# Designing a minibinder against a Nostoc DUF4158 protein

The binder covered a largely helical, arginine-rich surface of a DUF4158 domain-containing protein from Nostoc, with a valine near one end and exposed phenylalanines at the other. All structures and binding effects described here were computed, and none was measured.

Target sequence, possibly one domain of the protein: MKRHWEVDELIEYWTLLPDEETLLGNKTGANRLGFAILLKFFQLEVKFPQHIRDIPKPVVVHLSKQVSVPSEEYHAYDWQGRSIKYHRAEIRSFLGFRKATVSDAQEMANWLLEQVLGHEQDVEHLEAVVIQRFRSQRIEPPTNLRINRLIRSALRTYEKNFFLF

The starting minibinder had two helices joined by an aspartate-rich loop: QSIADLEAMMEILRRLYPIAEALLKQAQAKLDAQDAAADDDDDDDDDDDNEDWRLYNALMDILDAIFEEYKRVREELEEAERRQ

Co-folded model of the target and the binder:
């Protein structure tokens, strides 16, 4: 994620819209600020931040003003608690996203085999293609390890067909 | 390694691959059943940490290993045949 943000970029990418303010509901303190940060981060990156340090201070300060919570409350957000799990689920639901299943990964591998591997076999390009397709389907992309495995599975099947294995 | 030994190894790998594939399909079906039973609003656990996911991932790695070994043995066999 980009580390330096100009004032116009903070306004454009990190400002809550009215329906997003409504989504905050009755959350207060660290939970209110943490939720707002998770929401805007997911809209931008189509993944959740993993650590408090993934968010630059200017972004935290910008959002803290909008939600009327002191920016220092961000340090009290529990990254290992149950609340953050519920917040992620609320945000996925609000944005029409869902988590990837094993069936989603298998369908992606089959699609690569049938529609892509005949023309593209470079792993870095395949990773980008897979991530983009999951996002277009409103599926939160799985971990990099799972993406690598599904790509390897598709490449193995493609190669196997050539060698009469 | 002799040509006969390499050919025997390739045959073993060809027989192991569909067995591992069948086990993978069973592991996938178990994960599919878990996904169908899960509450869609619940973000309670990381799926990568449960034992059924670990088995599925291990079987994916086993299939990769079998196929990579098959390719290695095939290349060695072709080299051995060129030396005749």
């Amino acid at each position: 994620m980009k580390r330096h943000w100009e004032v116009d970029e903070l306004i454009e990418y990190w400002t809550l819209l009215p329906d997003e303010e409504t989504l905050l509901g009755n959350k207060t303190g660290a939970n209110r600020l943490g939720f707002a940060i998770l929401l805007k981060f997911f809209q931008l990156e189509v993944k959740f931040p993993q650590h408090i340090r993934d968010i630059p201070k200017p972004v935290v300060v910008h959002l803290s003003k909008q939600v009327s919570v002191p920016s220092e409350e961000y340090h009290a957000y529990d990254w290992q608690g149950r609340s953050i799990k519920y917040h992620r689920a609320e945000i996925r639901s609000f944005l029409g996203f869902r988590k990837a299943t094993v069936s989603d990964a298998q369908e992606m591998a089959n699609w690569l085999l049938e529609q892509v591997l005949g023309h593209e076999q470079d792993v870095e390009h395949l990773e980008a293609v897979v991530i983009q397709r999951f996002r277009s389907q409103r599926i939160e992309p799985p971990t990099n390890l799972r993406i690598n495995r599904l790509i390897r599975s598709a490449l193995r099947t493609y190669e196997k067909n050539f060698f009469l294995f | 390694q002799s040509i006969a030994d390499l050919e025997a190894m390739m045959e073993i790998l060809r027989r192991l691959y569909p067995i591992a594939e069948a086990l993978l399909k069973q592991a996938q079906a178990k994960l599919d059943a878990q996904d169908a039973a899960a509450d869609d609003d619940d973000d309670d656990d990381d799926d990568d940490d449960n034992e059924d996911w670990r088995l599925y991932n291990a079987l994916m790695d086993i299939l990769d290993a079998i196929f990579e070994e098959y390719k290695r043995v095939r290349e060695e066999l072709e080299e051995a045949e060129r030396r005749q």

The binder had 84 residues, so any residue numbered 85 or higher belongs to the target. Each design added mutations to the baseline, the best design up to that point, and was compared with it.

## Helix 2 and the arginine face

The first design combined D44Q and F67E. D44, in the loop, had grazed the target's K85, while F67, on helix 2, had rested against R156, E159, K160, F163 and F165. The predicted affinity trailed that of the baseline. E67 formed a salt bridge with R156 but sat near the like charge of E159, and the binder shifted. Trading broad aromatic packing for a charge was the likely cost, although Q44 was not tested separately.

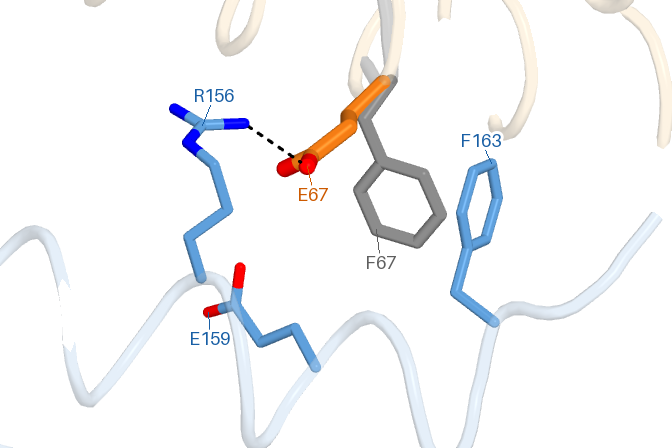
F67E near target R156, E159 and F163, with the old binder laid onto the new pose; the old side chain is gray, the new one orange and target residues blue. Each close-up shows one of several predicted models, with close polar atoms joined by dashes; only those that persist from model to model count as bonds in the text.

Next came M60D alone, at a helix 2 methionine that had lain against R149. Its predicted effect on binding was positive, and it became the baseline. D60 formed salt bridges with R149, R152 and R156. A short carboxylate probably suited this cluster of positive charges better than a neutral, oily chain.

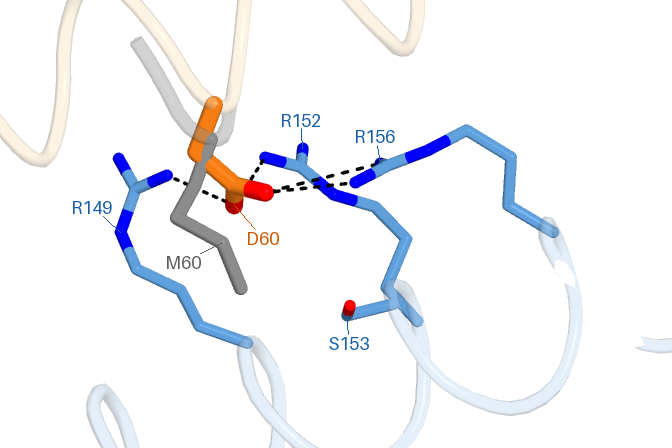
M60D with target R149, R152, S153 and R156.

W53Y replaced a helix 2 tryptophan that had contacted V102 and R146. With this mutation, the binder was predicted to hold the target more loosely. Y53 touched L145 instead, and the D61 salt bridge to R152 disappeared. The smaller ring apparently could not span the same surface.

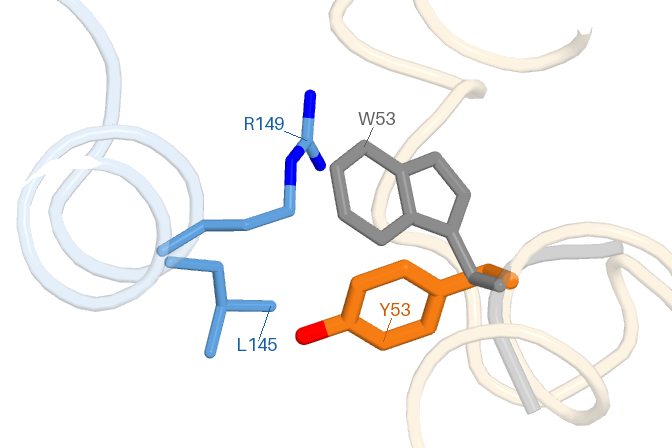
W53Y with target L145 and R149, the old binder laid onto the new pose.

D45S changed a loop residue with no lasting contact, and the accompanying D61W replaced a helix 2 partner of R149 and R152. Predicted binding went sharply downward. Neither new side chain engaged the target, and the binder shifted. Losing the D61 salt bridges seemed the likelier cause.

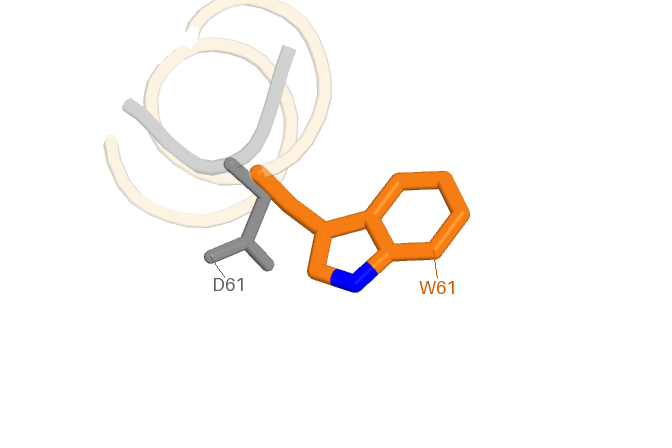
D61W, with the old binder laid onto the new pose and no target residue close enough to draw.

## From the arginines to the phenylalanine patch

R14I, D41Y, D60Y and F67D were made together. R14, on helix 1, had touched F165, and loop residue D41 had touched Y86; D60 had paired with the arginine cluster, and F67 had covered the patch around F163 and F165. The predicted outcome was a large loss. No reliable bound arrangement emerged, so there were no new contacts to interpret. Removing both a central charge and an aromatic anchor was a plausible explanation.

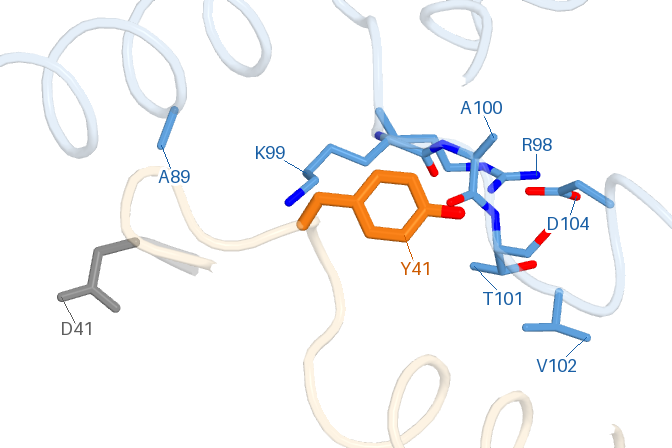
D41Y near target A89, R98, K99, A100, T101, V102 and D104, the variant laid onto the earlier design's pose.

Another design carried D42S, D61V, F67M and K71Y. The backbone of D42 had hydrogen-bonded to K99, D61 had paired with R149 and R152, and F67 had filled its patch. K71, on helix 2, had paired with E159 and leaned on F163. Under these mutations, predicted affinity fell steeply. The binder shifted, V61 made no stable contact, and S42 only brushed T143. M67 retained part of the packing, and Y71 kept only F163. The lost salt bridges probably contributed.

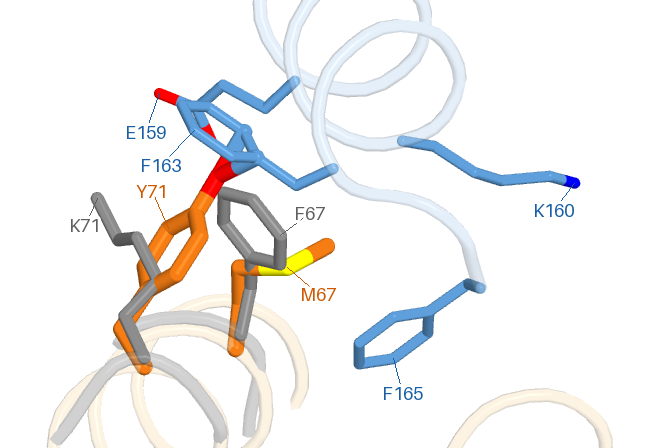
F67M and K71Y with target E159, K160, F163 and F165, the old binder laid onto the new pose.

D60L and D64P replaced helix 2 aspartates that had together engaged R149, R152 and R156. The predicted affinity lay far below the baseline's, and the complex could not be modelled with confidence. Both mutations removed negative charge facing the arginines, and proline may also have disrupted the helix, since it lacks a backbone amide hydrogen.

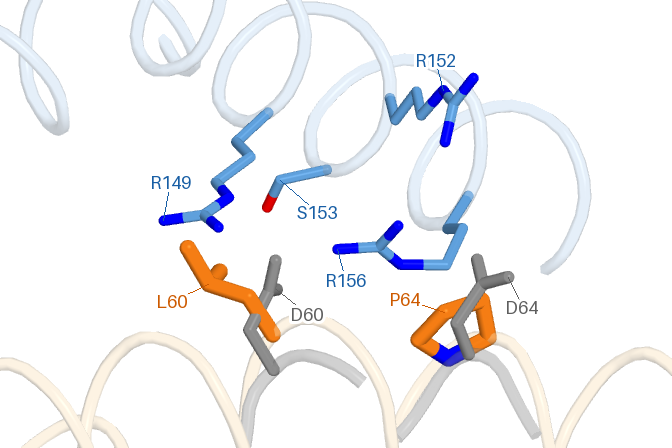
D60L and D64P with target R149, R152, S153 and R156.

D64E lengthened the acid that had paired with R152 and R156, while F67M replaced the ring on the phenylalanine patch. Their predicted effect on binding was negative. In a shifted pose, E64 only skimmed R152, and M67 contacted E159, K160 and F163 but missed R156 and F165. Charge alone seemed insufficient at position 64, although the missing ring could also have explained the loss.

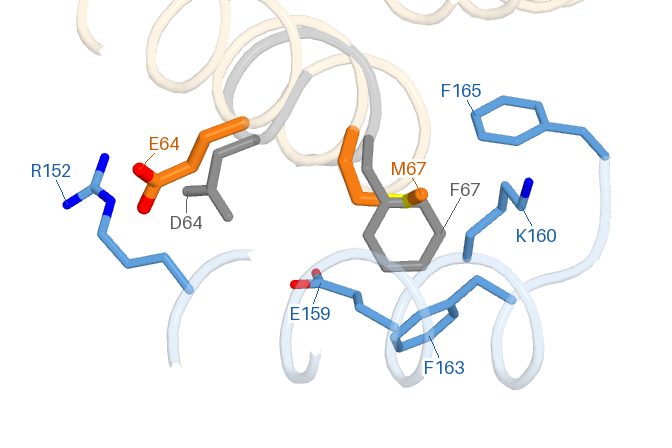
F67M and D64E with target R152, E159, K160, F163 and F165, the old binder laid onto the new pose.

N57W and D64W put tryptophans on helix 2, where N57 had hydrogen-bonded to R149 and D64 had paired with R152 and R156. This variant was expected to bind less tightly. W57 lay against L145, N148, R149 and R152, and W64 against R152, L155, R156 and E159, with the binder displaced. The broader packing apparently did not repay the lost polar interactions.

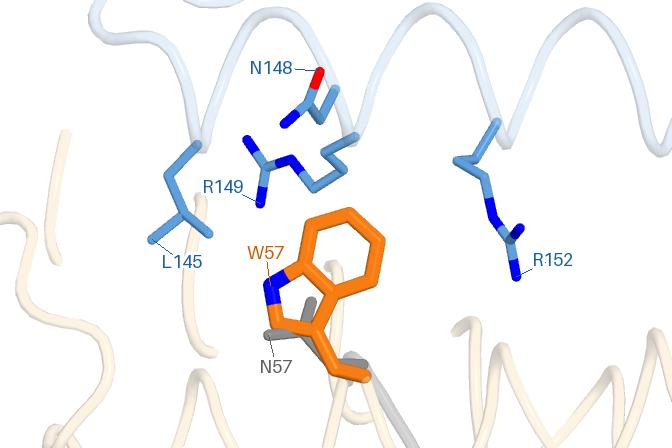
N57W with target L145, N148, R149 and R152, the old binder laid onto the new pose.

I66Y and K71R followed, both on helix 2. I66 had only grazed F165, while K71 had contacted E159 and F163. The direction of predicted binding was steeply downward. Y66 found no stable partner, and R71 kept the E159 salt bridge without touching F163. The binder also lost R74's contact with F163 and Y17's hydrogen bond to R156. These changes did not readily explain so large a drop.

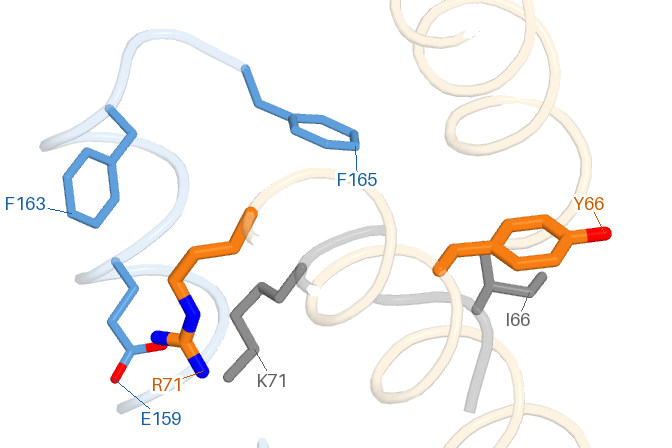
K71R and I66Y with target E159, F163 and F165.

## Helix 1, the loop and the interface edges

Y17H was paired with D60E. Y17, on helix 1, had hydrogen-bonded to R156 and lain against it, K160 and F165; D60 had bridged the arginine cluster. The modelled result for target engagement was a large loss. H17 no longer reached R156, and E60 paired with R156 alone. The longer acid probably held its charge in a less useful place, though the histidine may have shared responsibility.

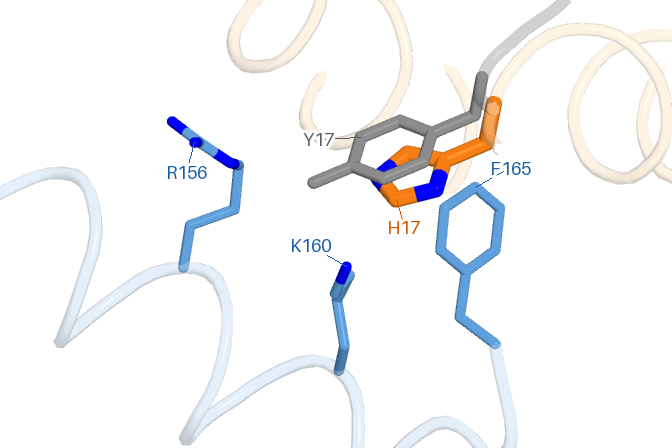
Y17H with target R156, K160 and F165.

D43E and N57Y came next. D43, in the loop, had touched K85 and formed salt bridges with R88, R92 and K99, while N57 had hydrogen-bonded to R149. Under this pair, predicted affinity moved upward, and both were carried forward. E43 kept R88 and R92, Y57 rested on L145 and R149, and the binder's D40 gained contacts with A89 and R92. Either the added nonpolar packing or the rearranged loop could have helped.

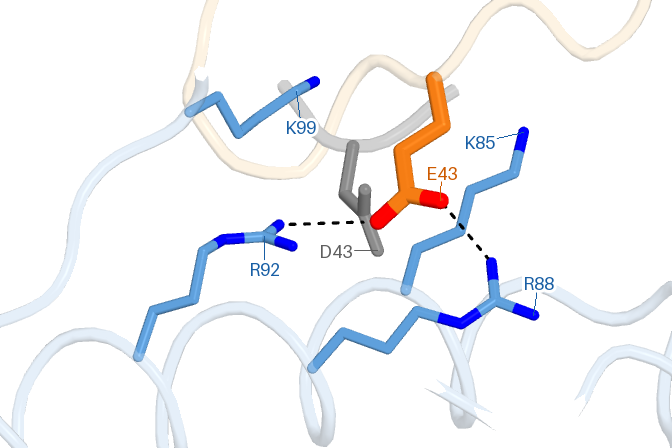
D43E with target K85, R88, R92 and K99.

L13F and W53F changed a helix 1 leucine that had brushed F165 and the tryptophan that had spanned V102 and R146. The predicted affinity fell well short of the baseline's. F13 still only brushed F165, F53 kept V102 alone, and the binder's Q28 and D35 lost their V102 contacts. As with tyrosine, a smaller ring at position 53 seemed unable to replace tryptophan.

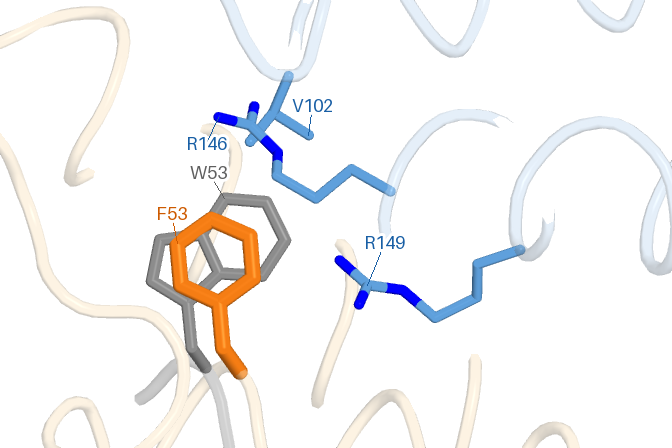
W53F with target V102, R146 and R149.

L31Q, D45R, D61S and K71G formed the next design. L31, on helix 1, had touched V102, and D45 had lacked a stable partner. D61 had paired with R149 and R152, and K71 had contacted E159 and F163. The predicted effect was strongly negative. None of the replacements held a lasting contact. A new salt bridge from the binder's D46 to R146 apparently could not offset the lost packing and charge pairs.

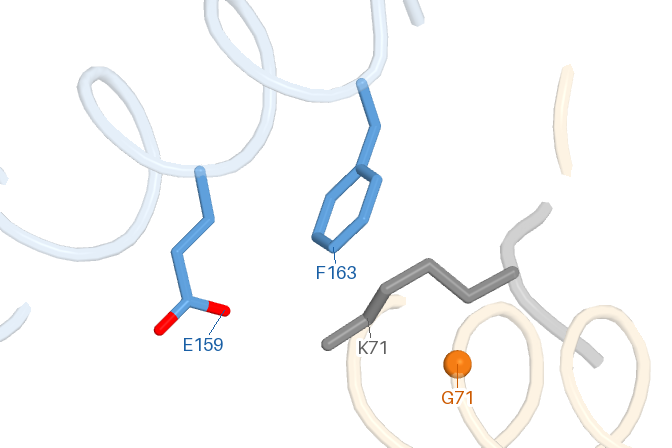
K71G with target E159 and F163.

Y17D, D32I, D48E and R74Y touched both helices and the loop. Y17 had contacted R156, K160 and F165, and D32 had hydrogen-bonded to S103. D48 had no steady partner in this baseline, and R74 had leaned on F163. With these mutations, the binder was predicted to bind more tightly, and all four entered the baseline. D17 formed a salt bridge with K160 and still touched F165, I32 settled against V102, Y74 lay on F163, and E48 remained free. Matching acid to lysine and nonpolar groups to nonpolar surfaces plausibly helped, but no mutation was isolated. The binder's E21 also paired with K160, as it had in many designs that fared worse.

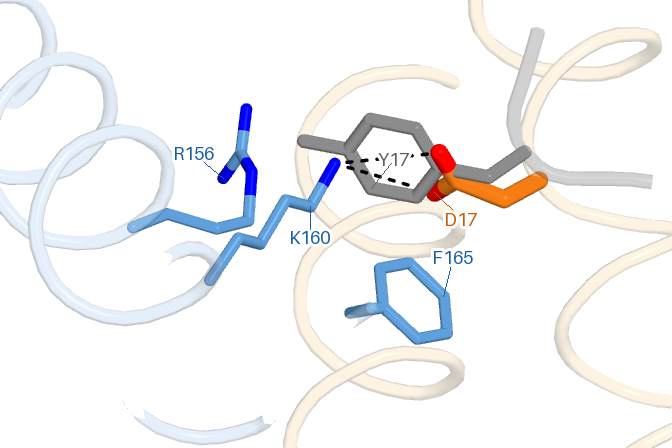
Y17D with target R156, K160 and F165.

D5E, D41N, Y57N and Y74F were then combined. D5, on helix 1, had made no stable contact; D41 had touched Y86, Y57 had touched L145 and R149, and Y74 had touched F163. Predicted binding moved in neither direction to speak of, so the baseline stayed. E5 remained free, N41 added a hydrogen bond to Y86, N57 regained its side-chain hydrogen bond to R149, and F74 kept F163. D60 and D61 lost their salt bridges to R152. Gains and losses may have cancelled, and tyrosine did not appear essential at position 57 or 74.

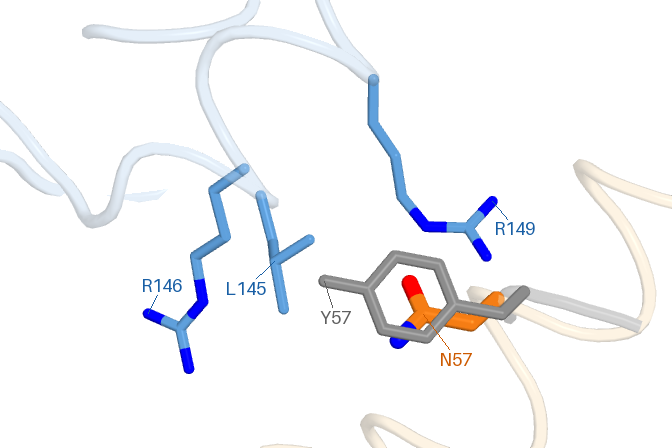
Y57N with target L145, R146 and R149.

## The whole interface

The best design carried Y17D, D32I, D43E, D48E, N57Y, M60D and R74Y. It had a confidently modelled interface and was predicted to bind far better than the start.

Final sequence: QSIADLEAMMEILRRLDPIAEALLKQAQAKLIAQDAAADDDDEDDDDEDNEDWRLYYALDDILDAIFEEYKRVYEELEEAERRQ

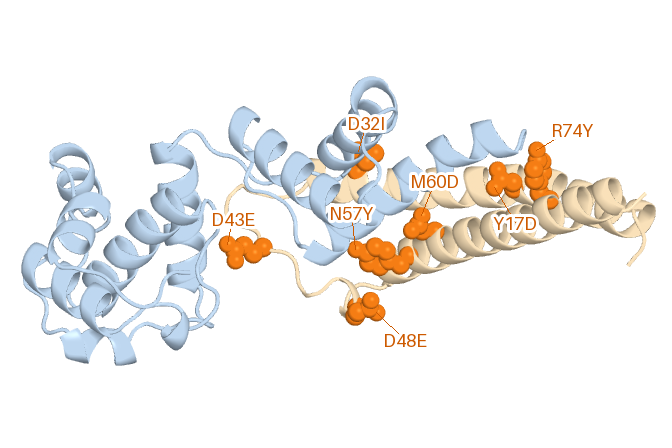
The final complex, with the target pale blue, the binder pale orange and side chains that differ from the start as orange spheres.

The predictions favored aspartates at binder positions 60, 61 and 64, facing the target's R149, R152 and R156. M60D was the only gain traced to a single mutation. On either side, they favored aromatic anchors: W53 against V102 and R146, and F67 against the patch around F163 and F165. Lysine at 71, paired with E159, was also worth keeping.

With less certainty, since these features were tested only in combinations, they favored nonpolar residues at 31 and 32 against V102, an acid at 17 near K160, and a loop acid at 43 near R88 and R92. Position 74 accepted either tyrosine or phenylalanine, and position 57 either tyrosine or asparagine.

The mutations to avoid, according to these predictions, were smaller rings at 53, non-aromatic residues at 67, and replacements of the central aspartates. Even glutamate at 60 or 64 appeared only in designs predicted to bind more weakly, suggesting that the position of the charge mattered as well as its sign.